# Designing a minibinder against ribosomal RNA methyltransferase H

Ribosomal RNA large subunit methyltransferase H is a bacterial enzyme that methylates 23S rRNA.

Target sequence: MFQFQVIAVSKPTGPWRELLELYHERLIHLARFQFTAIQPEKMGANVNRAQVIEREGERIIKALPKECVIIACDEQGKAYDSSQFVERLEHWSIQQTEPIVFVIGGPFGLSPAVTQVATSRLALAAWTLPHDLAVTVLLEQLYRACTIVTGKVYHY

The site spans helix, strand and loop. It includes a charged stretch of the target (K66, E67 and nearby E98), a helix end and loop running from H91 to Q96, and a segment from Q116 to T119.

The starting design was a 94-residue minibinder that met this surface with its second and third helices.

Starting sequence: SVPDKVEELIEEFEKASKEAIKRLRKNPDDPEAQSKFDEAYLFYRGRLNALFFDTDDPKDRELAAAAKSELSKSKSGRKKVKFDKARALIKELR

All structures and binding effects here, however plausible, were computed and not measured. Each candidate was made from the current lead, the best design up to that point, and compared with it. Substitutions always refer to the binder.

## D38S/R47K/F52Y/K75M

The first candidate changed three residues in helix 2 and one in helix 3. Binder D38 and K75 had formed salt bridges with target K66 and E67, respectively. R47 had hydrogen-bonded to the target backbone at Q116 and A118, and F52 had rested against target I94 and Q95.

The predicted effect was strongly negative, and no reliable binding arrangement emerged. Removing charges from both sides of the K66/E67 pair may have been costly, but the blame cannot be assigned to any one substitution.

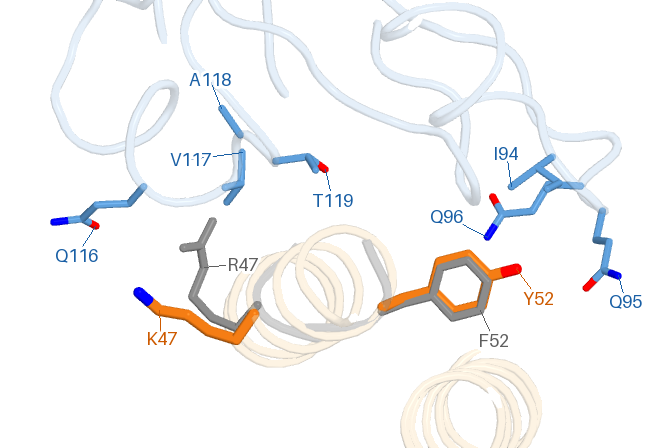
F52Y and R47K near target I94–Q96 and Q116–T119, with old side chains in gray, new ones in orange and target residues in blue. Each close-up shows one of several predicted models, with close polar atoms joined by dashes; the text counts only contacts that most of the models share.

## A50R

Binder A50, in helix 2, only grazed target T119. With arginine there, the modelled interaction got weaker.

The new side chain lay against T119 and hydrogen-bonded to the target backbone at T115, Q116 and A118, while binder R47 lost its own bond to A118. The two arginines may have competed for the same backbone oxygens, crowding positive charges together.

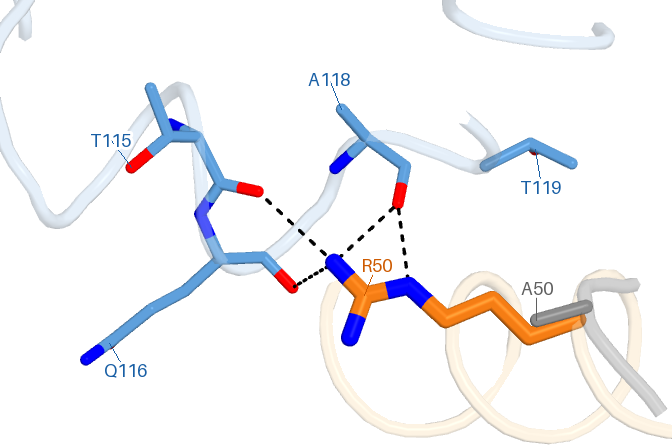
A50R with target T115, Q116, A118 and T119.

## D38A/F43V/A65L/S72A

In helix 2, D38 had paired with target K66 and F43 had leaned on target Q116. In helix 3, A65 and S72 had just brushed target Q95 and E67. Substituting all four made the modelled interaction much weaker.

A38 had no consistent partner, and the other new residues made only glancing contact. Binder Y41 and R47 also lost their hydrogen bonds to the target backbone. That suggests helix 2 sat less snugly, though this candidate could not show which substitution was responsible.

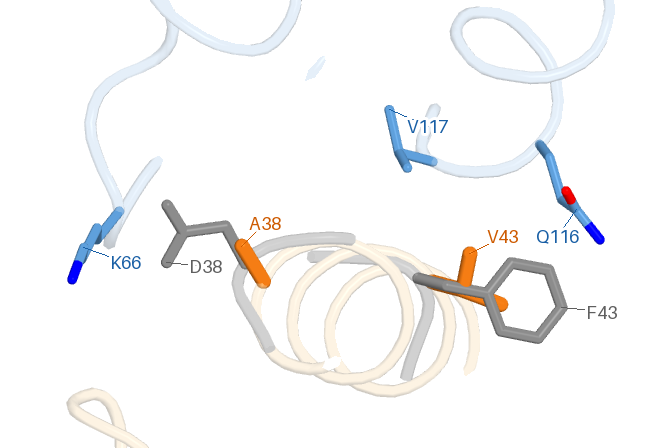
F43V and D38A with target K66, Q116 and V117.

## K68Y

From helix 3, binder K68 made a hydrogen bond to target Q95 and a salt bridge with target E98. Tyrosine had a large negative effect on predicted binding, leaving the binder without a dependable placement. A rigid, neutral ring is probably a poor substitute for a flexible, positive side chain beside this polar, acidic loop.

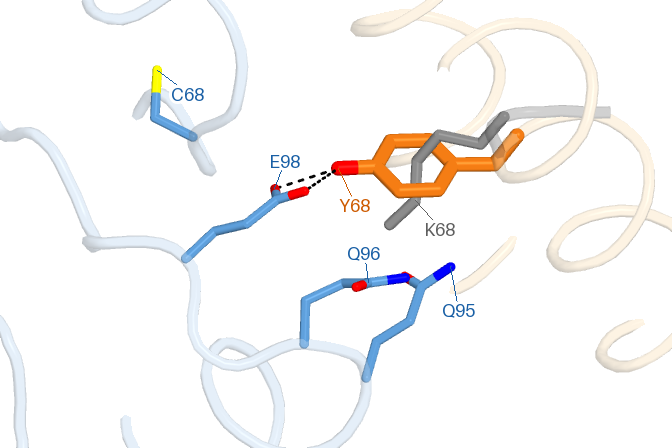
K68Y with target C68, Q95, Q96 and E98.

## F43V

This candidate tested F43V alone, shrinking the helix 2 ring that lay against target Q116. The predicted effect was neutral, and the starting design remained the current lead.

Valine still reached Q116, so an aromatic ring seemed unnecessary. Binder R47 lost its bonds to the target backbone at Q116 and A118 without an evident penalty. By itself, then, F43V did not account for the earlier four-substitution result.

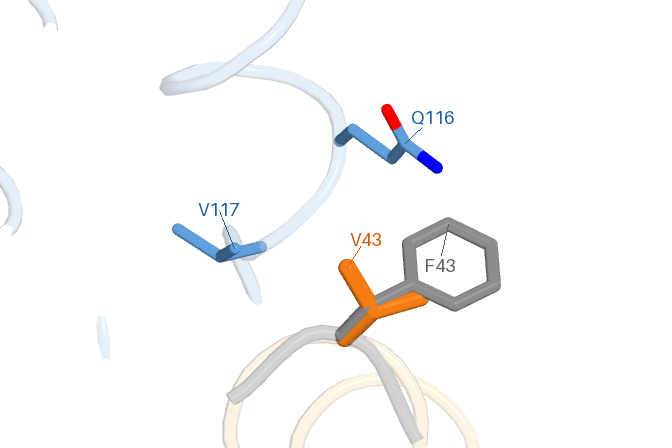
F43V with target Q116 and V117.

## R45I

Binder R45, midway along helix 2, lay against target E67, hydrogen-bonded to the backbone of target C68 and formed a salt bridge with target E98. The modelled interaction became far weaker with isoleucine.

No convincing complex was predicted. A short, branched hydrocarbon can neither donate side-chain hydrogen bonds nor offset the neighbouring glutamates, which likely explains the loss.

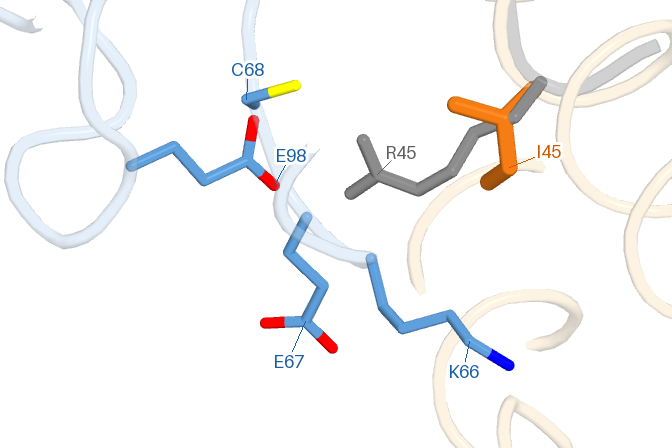
R45I with target K66, E67, C68 and E98.

## S72V

Binder S72 sat in helix 3, in faint contact with target E67. Changing it to valine had a negative predicted effect.

Valine made fuller contact with E67, and binder N49 gained a hydrogen bond to target T119, so the contacts alone do not explain the decline. Possibly a nonpolar group shielded the glutamate from water without offering it a partner. Valine is also an awkward fit in helices.

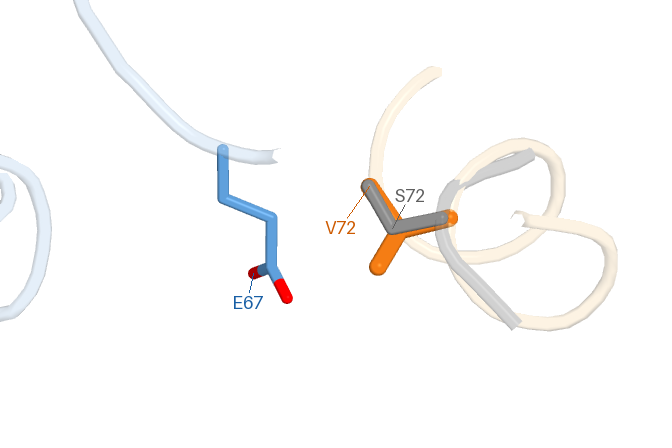
S72V with target E67.

## K68R

Here binder K68, the partner of target Q95 and E98, became arginine. The modelled interaction was about as strong as before, and the substitution was not kept.

Arginine rested against Q95 but reproduced neither the hydrogen bond nor the salt bridge. Taken with K68Y, this suggests that a long, flexible, positive side chain mattered more than those exact bonds.

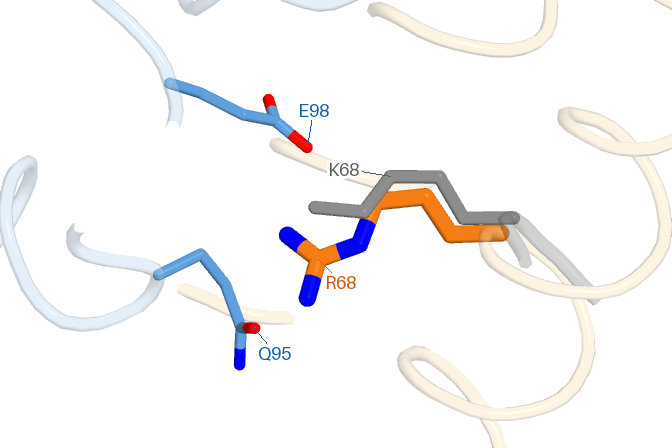
K68R with target Q95 and E98.

## Y41R

Binder Y41, in helix 2, lay along target K66 and hydrogen-bonded to its backbone. For arginine, the predicted effect was sharply negative.

The binder no longer had a credible position on the target. Tyrosine offers a flat face to lysine's hydrocarbon stem along with a hydroxyl for bonding. Arginine probably disrupted that fit while setting one positive charge beside another.

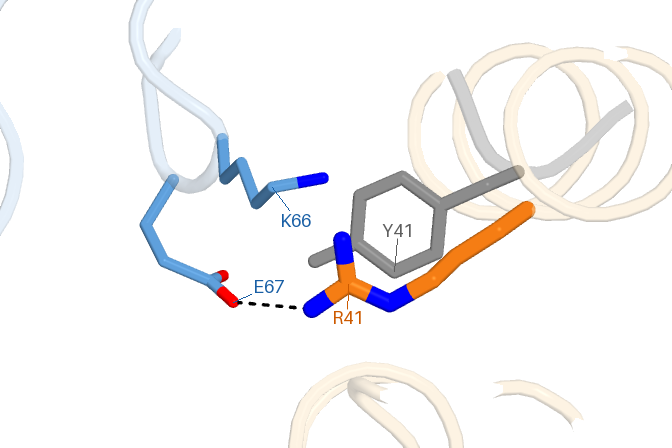
Y41R with target K66 and E67.

## S72N

Next came asparagine in place of binder S72, at the fringe of target E67. This made essentially no difference to the modelled interaction, and the current lead stood.

Like valine, asparagine made closer contact with E67, but without the penalty. Its polar amide may be a more tolerable neighbour for a carboxylate.

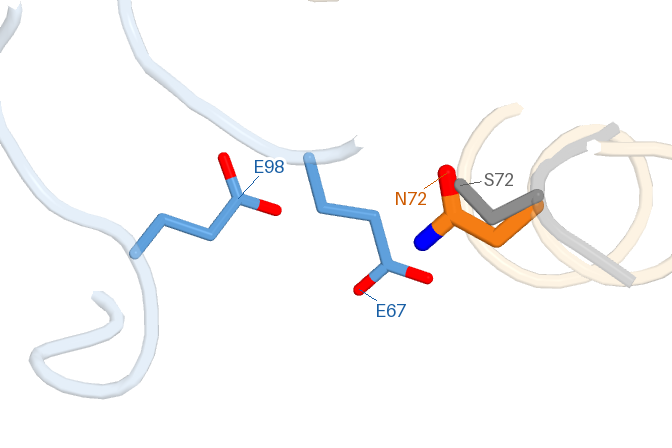
S72N with target E67 and E98.

## K75V

Binder K75, late in helix 3, touched target K66 and formed a salt bridge with target E67. Valine weakened the modelled interaction.

It retained the contact with K66 but could not pair with E67. Losing a positive charge near that glutamate is a plausible cause, as is valine's poorer fit in a helix.

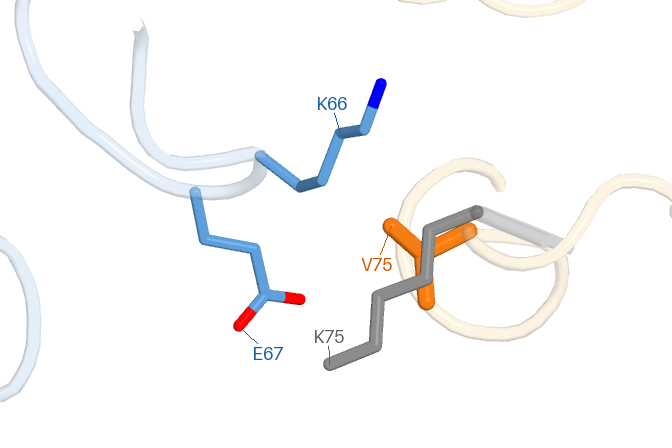
K75V with target K66 and E67.

## G46S

Binder G46, with no side chain, made only slight contact from helix 2 with target V117 and T119. When it became serine, the modelled interaction got stronger, and this candidate became the current lead.

Serine hydrogen-bonded to the backbone of V117 and nestled against T119. It probably filled a small gap while satisfying a backbone group, and replacing glycine may have steadied the helix. The gain came even though binder N49 lost contact with T119 and K75 lost its salt bridge with target E67, so that bridge was apparently dispensable here.

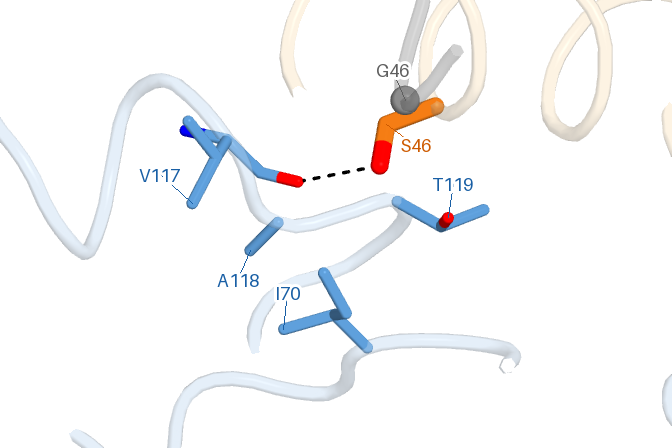
G46S with target I70, V117, A118 and T119.

## F52L

In the lead carrying G46S, binder F52 rested on target I94 near the end of helix 2. The predicted effect of leucine was positive, so F52L was carried forward too.

Leucine settled against target Q95 instead, while binder N49 lost its hydrogen bond to the backbone of target C68. These contacts offer no clear explanation. A smaller hydrophobic side chain may simply have fitted the loop more easily.

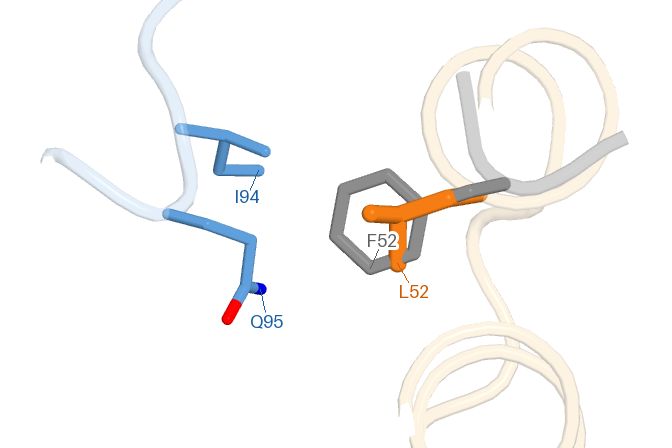
F52L with target I94 and Q95.

## E39V/L42H/A65K/R78F

In helix 2, E39 had skimmed target I61, A113 and V117, and L42 had sat against V117. Neither A65 in helix 3 nor R78 in the following loop had a consistent target partner. Together the substitutions strengthened the modelled interaction, and all four joined the current lead.

Binder H42 contacted a broader hydrophobic patch, target L64, I70 and V117. Binder K65 lay along target Q95 and hydrogen-bonded to it. V39 remained peripheral, and F78 found no regular partner.

Elsewhere, binder N49, D54 and S72 gained hydrogen bonds to the target's C68 backbone, H91 and E67, respectively. Binder D38 lost its salt bridge, and R45 and F53 lost their bonds to target C68 and H91. The new contacts at binder positions 42 and 65 are plausible contributors, but neither substitution was tested alone.

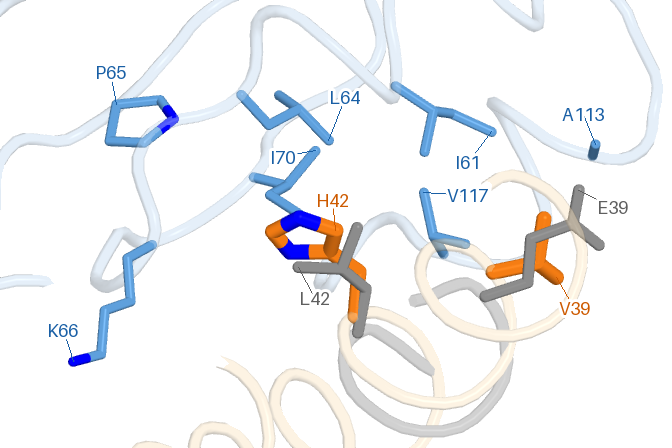
L42H and E39V with target I61, L64, P65, K66, I70, A113 and V117.

## L52M

By now binder L52 only brushed target I94, Q95 and Q96. Methionine left the modelled interaction roughly unchanged and was not adopted.

M52 lay against Q96. Binder R45 regained its bond to the target C68 backbone, and binder R61 met target I94. Binder K65 shifted its hydrogen bond to the backbone of Q95, while S72 lost its bond to target E67. These exchanges may have cancelled out, with either aliphatic side chain serving similarly.

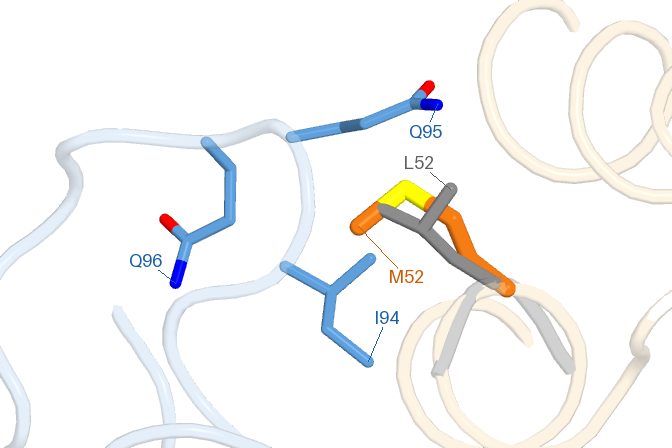
L52M with target I94, Q95 and Q96.

## The final design

The best design carried E39V/L42H/G46S/F52L/A65K/R78F. Its modelled interaction was much stronger than that of the starting design, and its interface was predicted with confidence.

Final sequence: SVPDKVEELIEEFEKASKEAIKRLRKNPDDPEAQSKFDVAYHFYRSRLNALLFDTDDPKDRELAKAAKSELSKSKSGFKKVKFDKARALIKELR

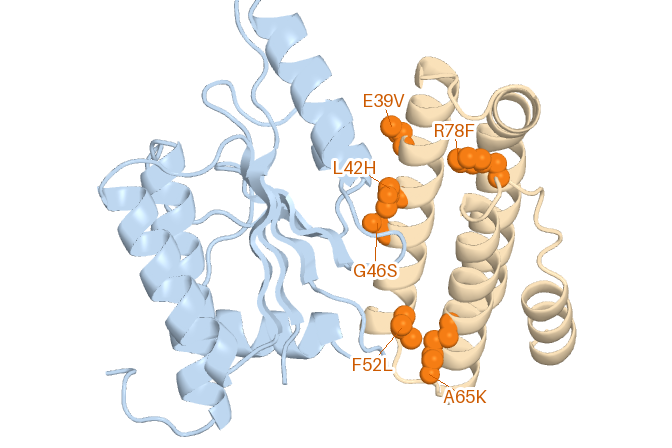
The final complex, with the target in pale blue, the binder in pale orange and side chains that differ from the start as orange spheres.

## What this target wants from a binder

The predictions favor an interface centred on helix 2, with tyrosine at binder position 41 against target K66 and arginine at 45 beside target E67 and E98. They also favor a small hydrogen-bonding serine at 46, facing target V117 and T119, and leucine or methionine at 52. Binder F53, against target V69, H91, W92 and Q96, and N49, bonded to the target C68 backbone, were part of the final interface but were never varied.

On helix 3, the predictions favor lysine or arginine at 68, a small polar residue at 72 and lysine at 75. Histidine at 42 and lysine at 65 have support only as part of a group, while position 43 tolerated a smaller side chain.

The choices to avoid, by these predictions, are arginine at 41 or 50, isoleucine at 45, tyrosine at 68, and valine at 72 or 75. Extra contacts alone did not ensure stronger predicted binding, and uncharged, largely nonpolar replacements fared poorly beside the target's E67 and E98.